The target, a thiamine-binding protein domain-containing protein from Sulfurospirillum: MSVLMEFSMFPLEGEGSISADVARIVEMVHKSGYSYKLTPMSTVVETPTMSEALKLVEEAYALLEACGRVYACLKFDIRANREDGMHQKIESVQNKLDCLITI

The starting design, a 90-residue minibinder: SRLERYKREQLASAERGLANTERQIAQLREEVKAGKPGAKQILRAARNLRSALRYEVREAKRSDDKKALKRADRRVMRAFTELLKLERAQ

The site centred on the target helix running from Val22 to Ser32, along with the following loop and the strand bearing Tyr36 and Leu38. The binder's first helix supplied hydrogen bonds through Arg16, Gly17, Asn20, Thr21 and Gln24, while Glu56 on its second formed a salt bridge with target Lys31. Its third helix laid Met77, Phe80 and Leu84 against the target.

All structures and binding effects here are model predictions, and experiments might show otherwise. Each trial was compared with the baseline, the best design up to that point.

## Trial 1: positions 76 and 83

Alanine in place of Val76, with phenylalanine in place of Leu83, improved predicted binding. Both sit on the binder's third helix. Ala76 grazed target Glu27 and Lys31 as valine had, and Phe83 brushed target Tyr36, where leucine had made no lasting contact. Binder Asp73 lost its salt bridge to target Arg24. These contacts did little to explain the gain, and neither swap could be credited alone. Both entered the baseline.

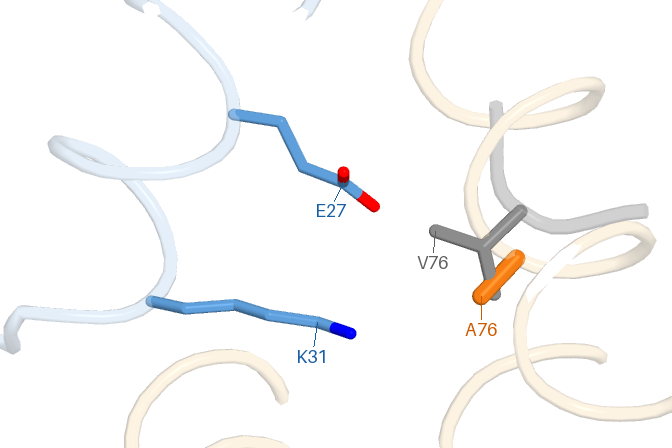
Alanine in place of Val76 near Glu27 and Lys31, with the old side chain gray, the new one orange and target residues blue. In every panel, a dashed line is a polar contact in that particular model; the discussion ignores those that don't recur across predictions.

## Trial 2: positions 49 and 53

Glutamine in place of Leu49 and isoleucine in place of Leu53, on the second helix, were predicted to weaken binding. Leu49 had rested against target His30, which glutamine only skimmed. Ile53 kept a faint touch on His30 but none on Lys31, and binder Arg88 lost its hydrogen bond to the backbone of target Thr39. Thinner nonpolar cover around His30 may have contributed. The baseline stood.

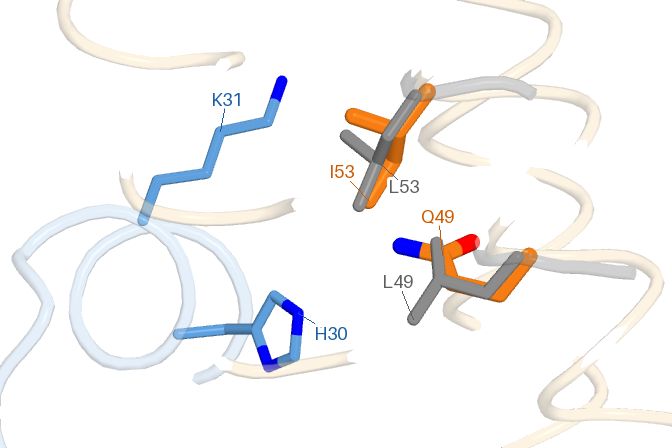
Glutamine in place of Leu49 and isoleucine in place of Leu53, with target His30 and Lys31.

## Trial 3: position 76

With aspartate in place of Ala76, predicted binding was greatly reduced. Alanine had lain at the edge of target Glu27 and Lys31, but the variant could not be placed reliably on the target. A carboxylate here might repel Glu27 more than it attracts Lys31. The baseline kept alanine.

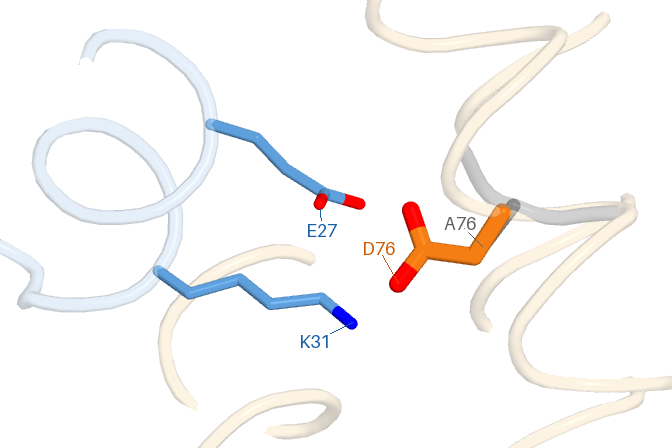
Aspartate in place of Ala76, overlaid on the earlier pose near target Glu27 and Lys31.

## Trial 4: positions 56 and 84

Glycine in place of Glu56, together with lysine in place of Leu84, was predicted to weaken binding sharply. No dependable binding arrangement emerged. Glycine removed the partner of target Lys31 and tends to loosen helices, while lysine put a charge where leucine had met target Ala23, Val26 and Leu38. Either could have been responsible, and neither was kept.

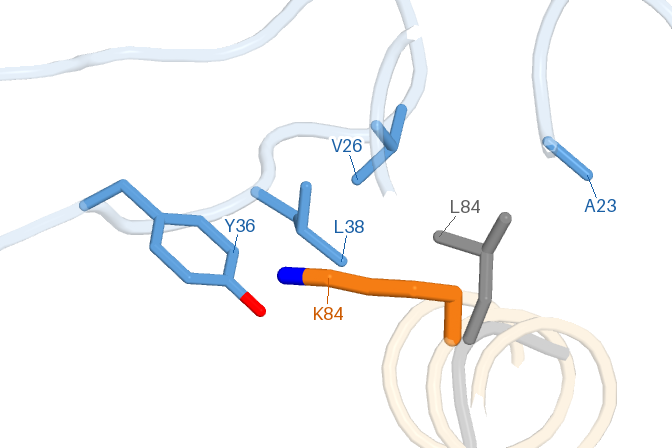
Lysine in place of Leu84, overlaid on the earlier pose beside target Ala23, Val26, Tyr36 and Leu38.

## Trial 5: position 16

The design with tyrosine in place of Arg16 was predicted to bind far more weakly. On the first helix, arginine had hydrogen-bonded to the backbone of target Lys31 and lain against Ser32. The variant's position was uncertain. Exposed carbonyls at a helix end suit a flexible, positive hydrogen-bond donor, which a rigid, neutral ring probably could not replace. Arginine stayed.

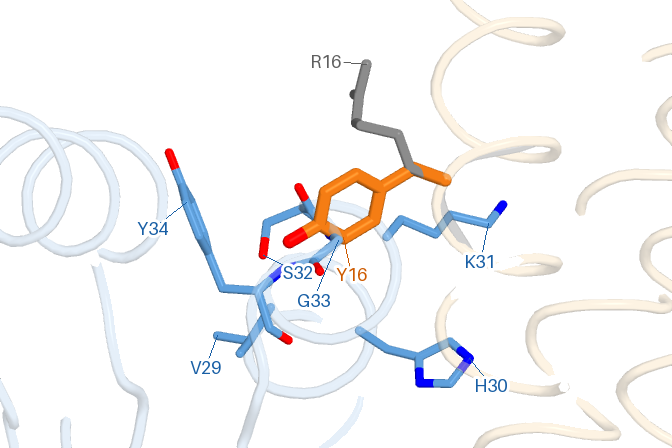
Tyrosine in place of Arg16, overlaid on the earlier pose beside target Val29 through Tyr34.

## Trial 6: position 73

Glutamate in place of Asp73 was predicted to strengthen binding. In the baseline, this third-helix aspartate formed a salt bridge with target Lys31 but also sat near the like-charged Glu27. Glutamate made no persistent target contact. Relief of that repulsion may have outweighed the lost bridge, and glutamate also generally suits helices better. This became the baseline.

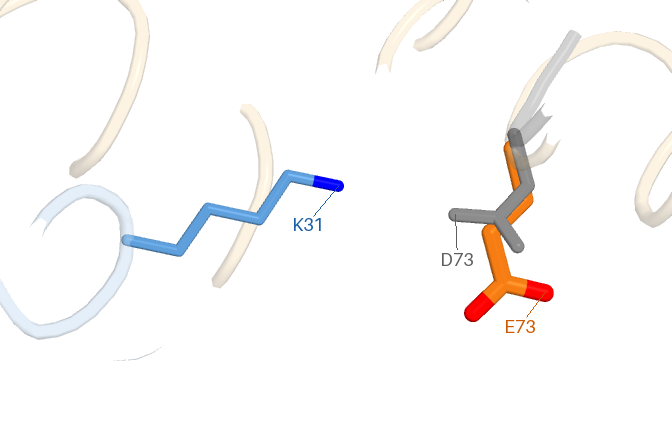
Glutamate in place of Asp73, shown with target Lys31.

## Trial 7: position 81

Serine in place of Thr81 left predicted binding essentially unchanged. Both residues only grazed target Ala23 from the third helix, suggesting that threonine's extra methyl group added little. The baseline retained threonine.

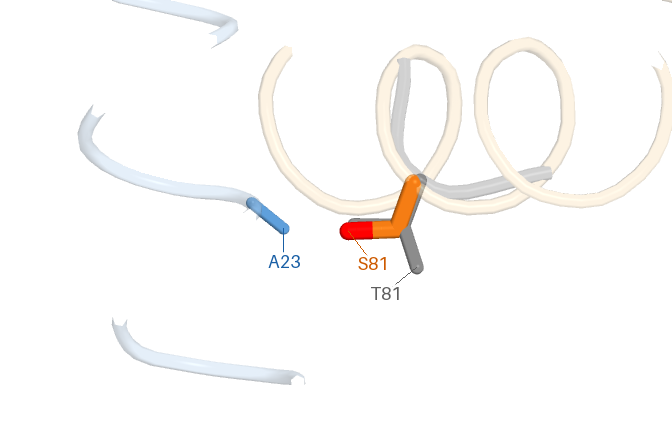
Serine in place of Thr81, near target Ala23.

## Trial 8: positions 23 and 49

Predicted binding was reduced by glutamate in place of Arg23 and phenylalanine in place of Leu49. The first-helix swap gave up a faint contact with target Gly33. Phe49 pressed against target His30, which leucine only brushed in this baseline. Binder Asn20 also gained contact with His30, while binder Glu87 lost its contact with target Leu38. Extra packing at His30 was evidently not enough, though the charge reversal could have masked a benefit. Neither swap was adopted.

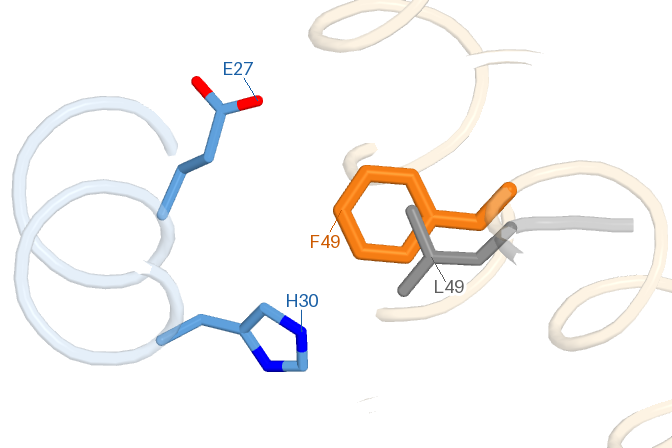
Phenylalanine in place of Leu49, with target Glu27 and His30.

## Trial 9: positions 13 and 49

With aspartate in place of Ser13 and histidine in place of Leu49, the binder was predicted to bind more weakly. Light touches became fuller contacts, between first-helix Asp13 and target Lys31 and between His49 and target His30. The contacts did not explain the loss, although partly burying polar groups can cost more than it returns. The baseline was retained.

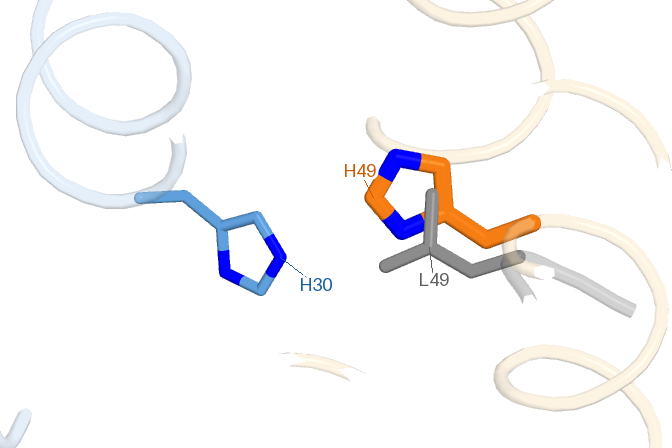
Histidine in place of Leu49, beside target His30.

## Trial 10: position 80

Alanine in place of Phe80 greatly reduced predicted binding. The ring had covered target Val26, Glu27 and His30, and without it no trustworthy complex was found. A methyl group probably left that stretch of target helix uncovered. The swap was discarded.

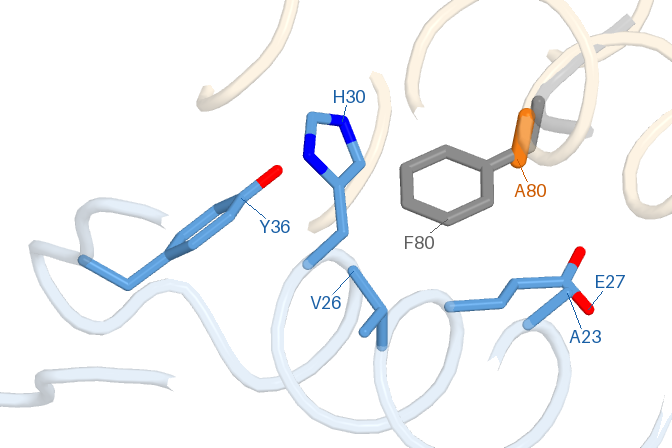
Alanine in place of Phe80, overlaid on the earlier pose by target Ala23, Val26, Glu27, His30 and Tyr36.

## Trial 11: positions 20 and 76

Glutamine in place of Asn20, paired with arginine in place of Ala76, was predicted to weaken binding severely. The variant had no reliable placement. Asn20 had hydrogen-bonded to the backbone of target His30 and Tyr34, a geometry that a longer amide might miss. Arginine could also have crowded target Glu27 and Lys31, which alanine merely skimmed. The effects could not be separated, and both swaps were dropped.

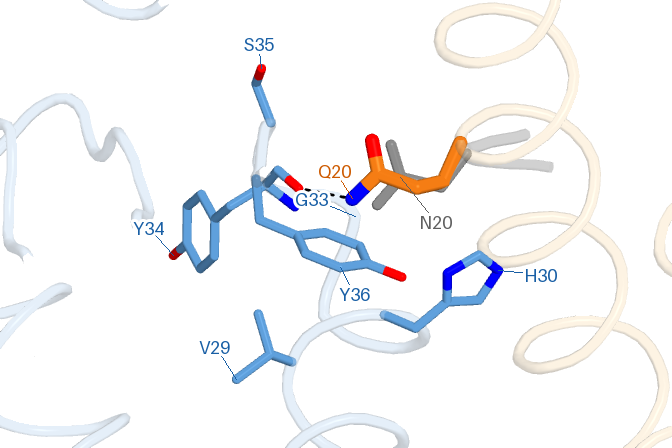
Glutamine in place of Asn20, with target Val29, His30 and Gly33 through Tyr36.

## Trial 12: positions 76 and 84

Leucine in place of Ala76 and phenylalanine in place of Leu84 reduced predicted binding. Leu76 had the same marginal contacts as alanine. Phe84 kept target Ala23, Val26 and Leu38 and reached Val22 as well. Added bulk at either position may have disturbed the fit, but the contacts showed no clear cause. The baseline held.

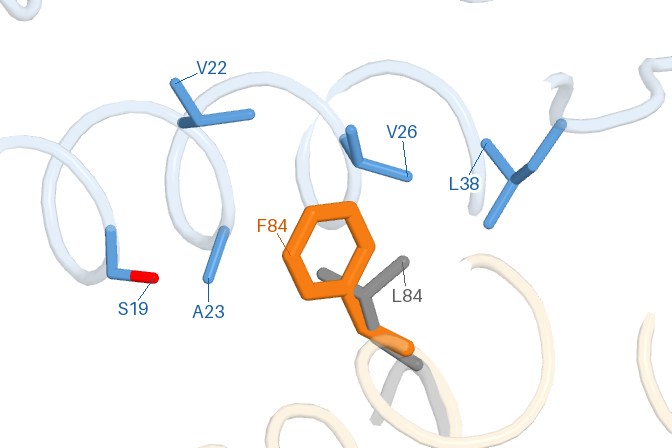
Phenylalanine in place of Leu84, among target Ser19, Val22, Ala23, Val26 and Leu38.

## Trial 13: position 80

Given leucine in place of Phe80, the design was predicted to bind much more weakly. As with alanine, its location on the target was unresolved. Hydrophobicity alone therefore seemed insufficient, and target Val26, Glu27 and His30 probably needed the ring's broad, flat face. Phenylalanine remained.

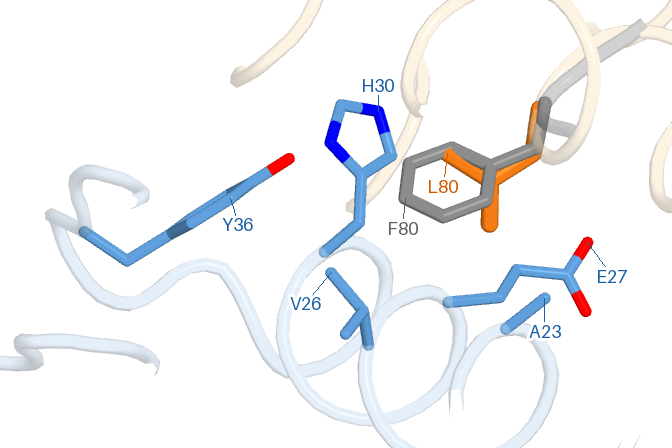
Leucine in place of Phe80, overlaid on the earlier pose by target Ala23, Val26, Glu27, His30 and Tyr36.

## Trial 14: positions 83 and 84

Predicted binding was greatly reduced with methionine in place of Phe83 and lysine in place of Leu84. Met83 lost the light touch on target Tyr36. Lys84 left target Ala23 and Val26, lying instead along Tyr36 and Leu38 and hydrogen-bonding to the tyrosine. Binder Arg16 and Glu87 lost contact with target Gly33 and Leu38, respectively. The nonpolar patch may tolerate charge poorly, consistent with trial 4, though neither trial isolated lysine. The pair was set aside.

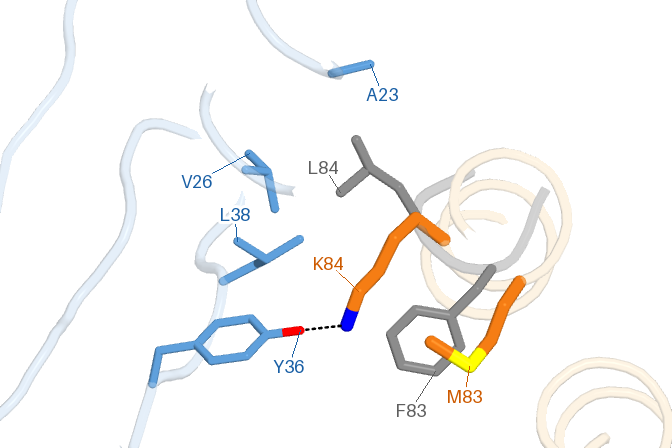
Methionine in place of Phe83 and lysine in place of Leu84, with target Ala23, Val26, Tyr36 and Leu38.

## Trial 15: positions 77 and 80

Glutamine in place of Met77, with arginine in place of Phe80, was predicted to weaken binding substantially. No credible docking was obtained. Methionine had lain across target Ala23, Arg24 and Glu27, next to the phenylalanine's patch, and both replacements were polar. Losing the ring might have sufficed, so methionine's share remained unknown. The baseline kept both original residues.

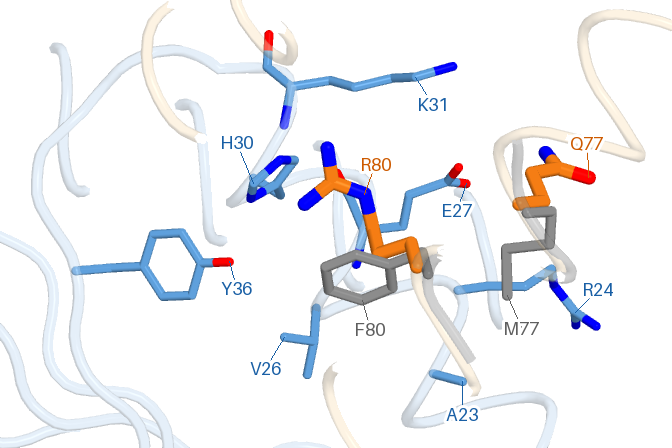
Glutamine in place of Met77 and arginine in place of Phe80, overlaid on the earlier pose near target Ala23, Arg24, Val26, Glu27 and His30.

## Trial 16: position 84

With serine in place of Leu84, predicted binding was about the same. Serine gave up target Ala23 and Val26 and only brushed Leu38. Binder Arg88 gained contact with Leu38 as Glu87 lost it, and binder Arg16 lost its hydrogen bond to target Ser32 and its contact with Gly33. Leucine's packing thus appeared dispensable, perhaps because Arg88 compensated. Leucine stayed in the baseline.

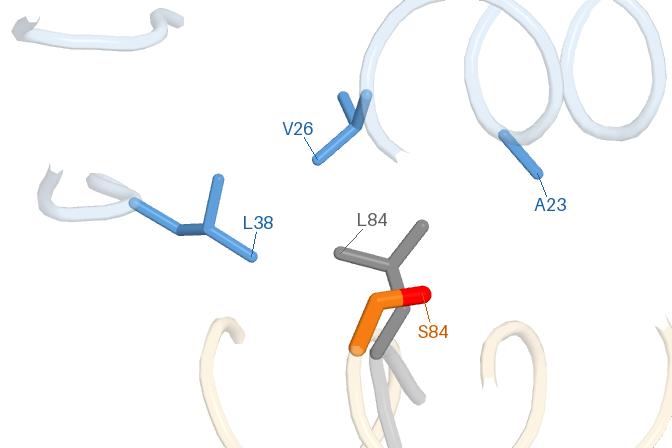
Serine in place of Leu84, near target Ala23, Val26 and Leu38.

## The final design

The best design came from trial 6 and carried Ala76, Phe83 and Glu73. It was predicted to bind much more tightly than the start, with a confidently modelled interface.

Its sequence: SRLERYKREQLASAERGLANTERQIAQLREEVKAGKPGAKQILRAARNLRSALRYEVREAKRSDDKKALKRAERRAMRAFTEFLKLERAQ

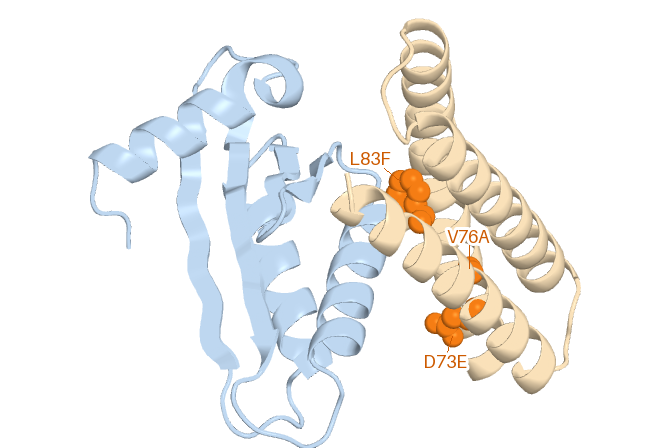
The final complex, with the target pale blue, the binder pale orange and side chains differing from the start as orange spheres.

## What the target wants

The predictions favored an aromatic ring at binder position 80, over target Val26, Glu27 and His30, and arginine at 16, donating hydrogen bonds to the end of the target helix. Single swaps at either position greatly reduced predicted binding.

The modelled interface also used Gly17, Asn20 and Thr21 to hydrogen-bond with target His30, Gln24 with Tyr36, and Arg88 with the backbone of Thr39 and Ser42. Glu56 paired with target Lys31, Met77 supplied nonpolar packing, and Glu87 lay against Leu38. None of these was tested alone.

Near target Glu27, the predictions favored glutamate over aspartate at 73, and alanine over aspartate at 76. Position 84 accepted leucine or serine, and 81 threonine or serine. Evidence from paired swaps only leaned toward keeping Leu49 and Phe83 and avoiding lysine at 84 or added bulk at 76 and 84. Extra contacts alone were a poor guide to tighter predicted binding.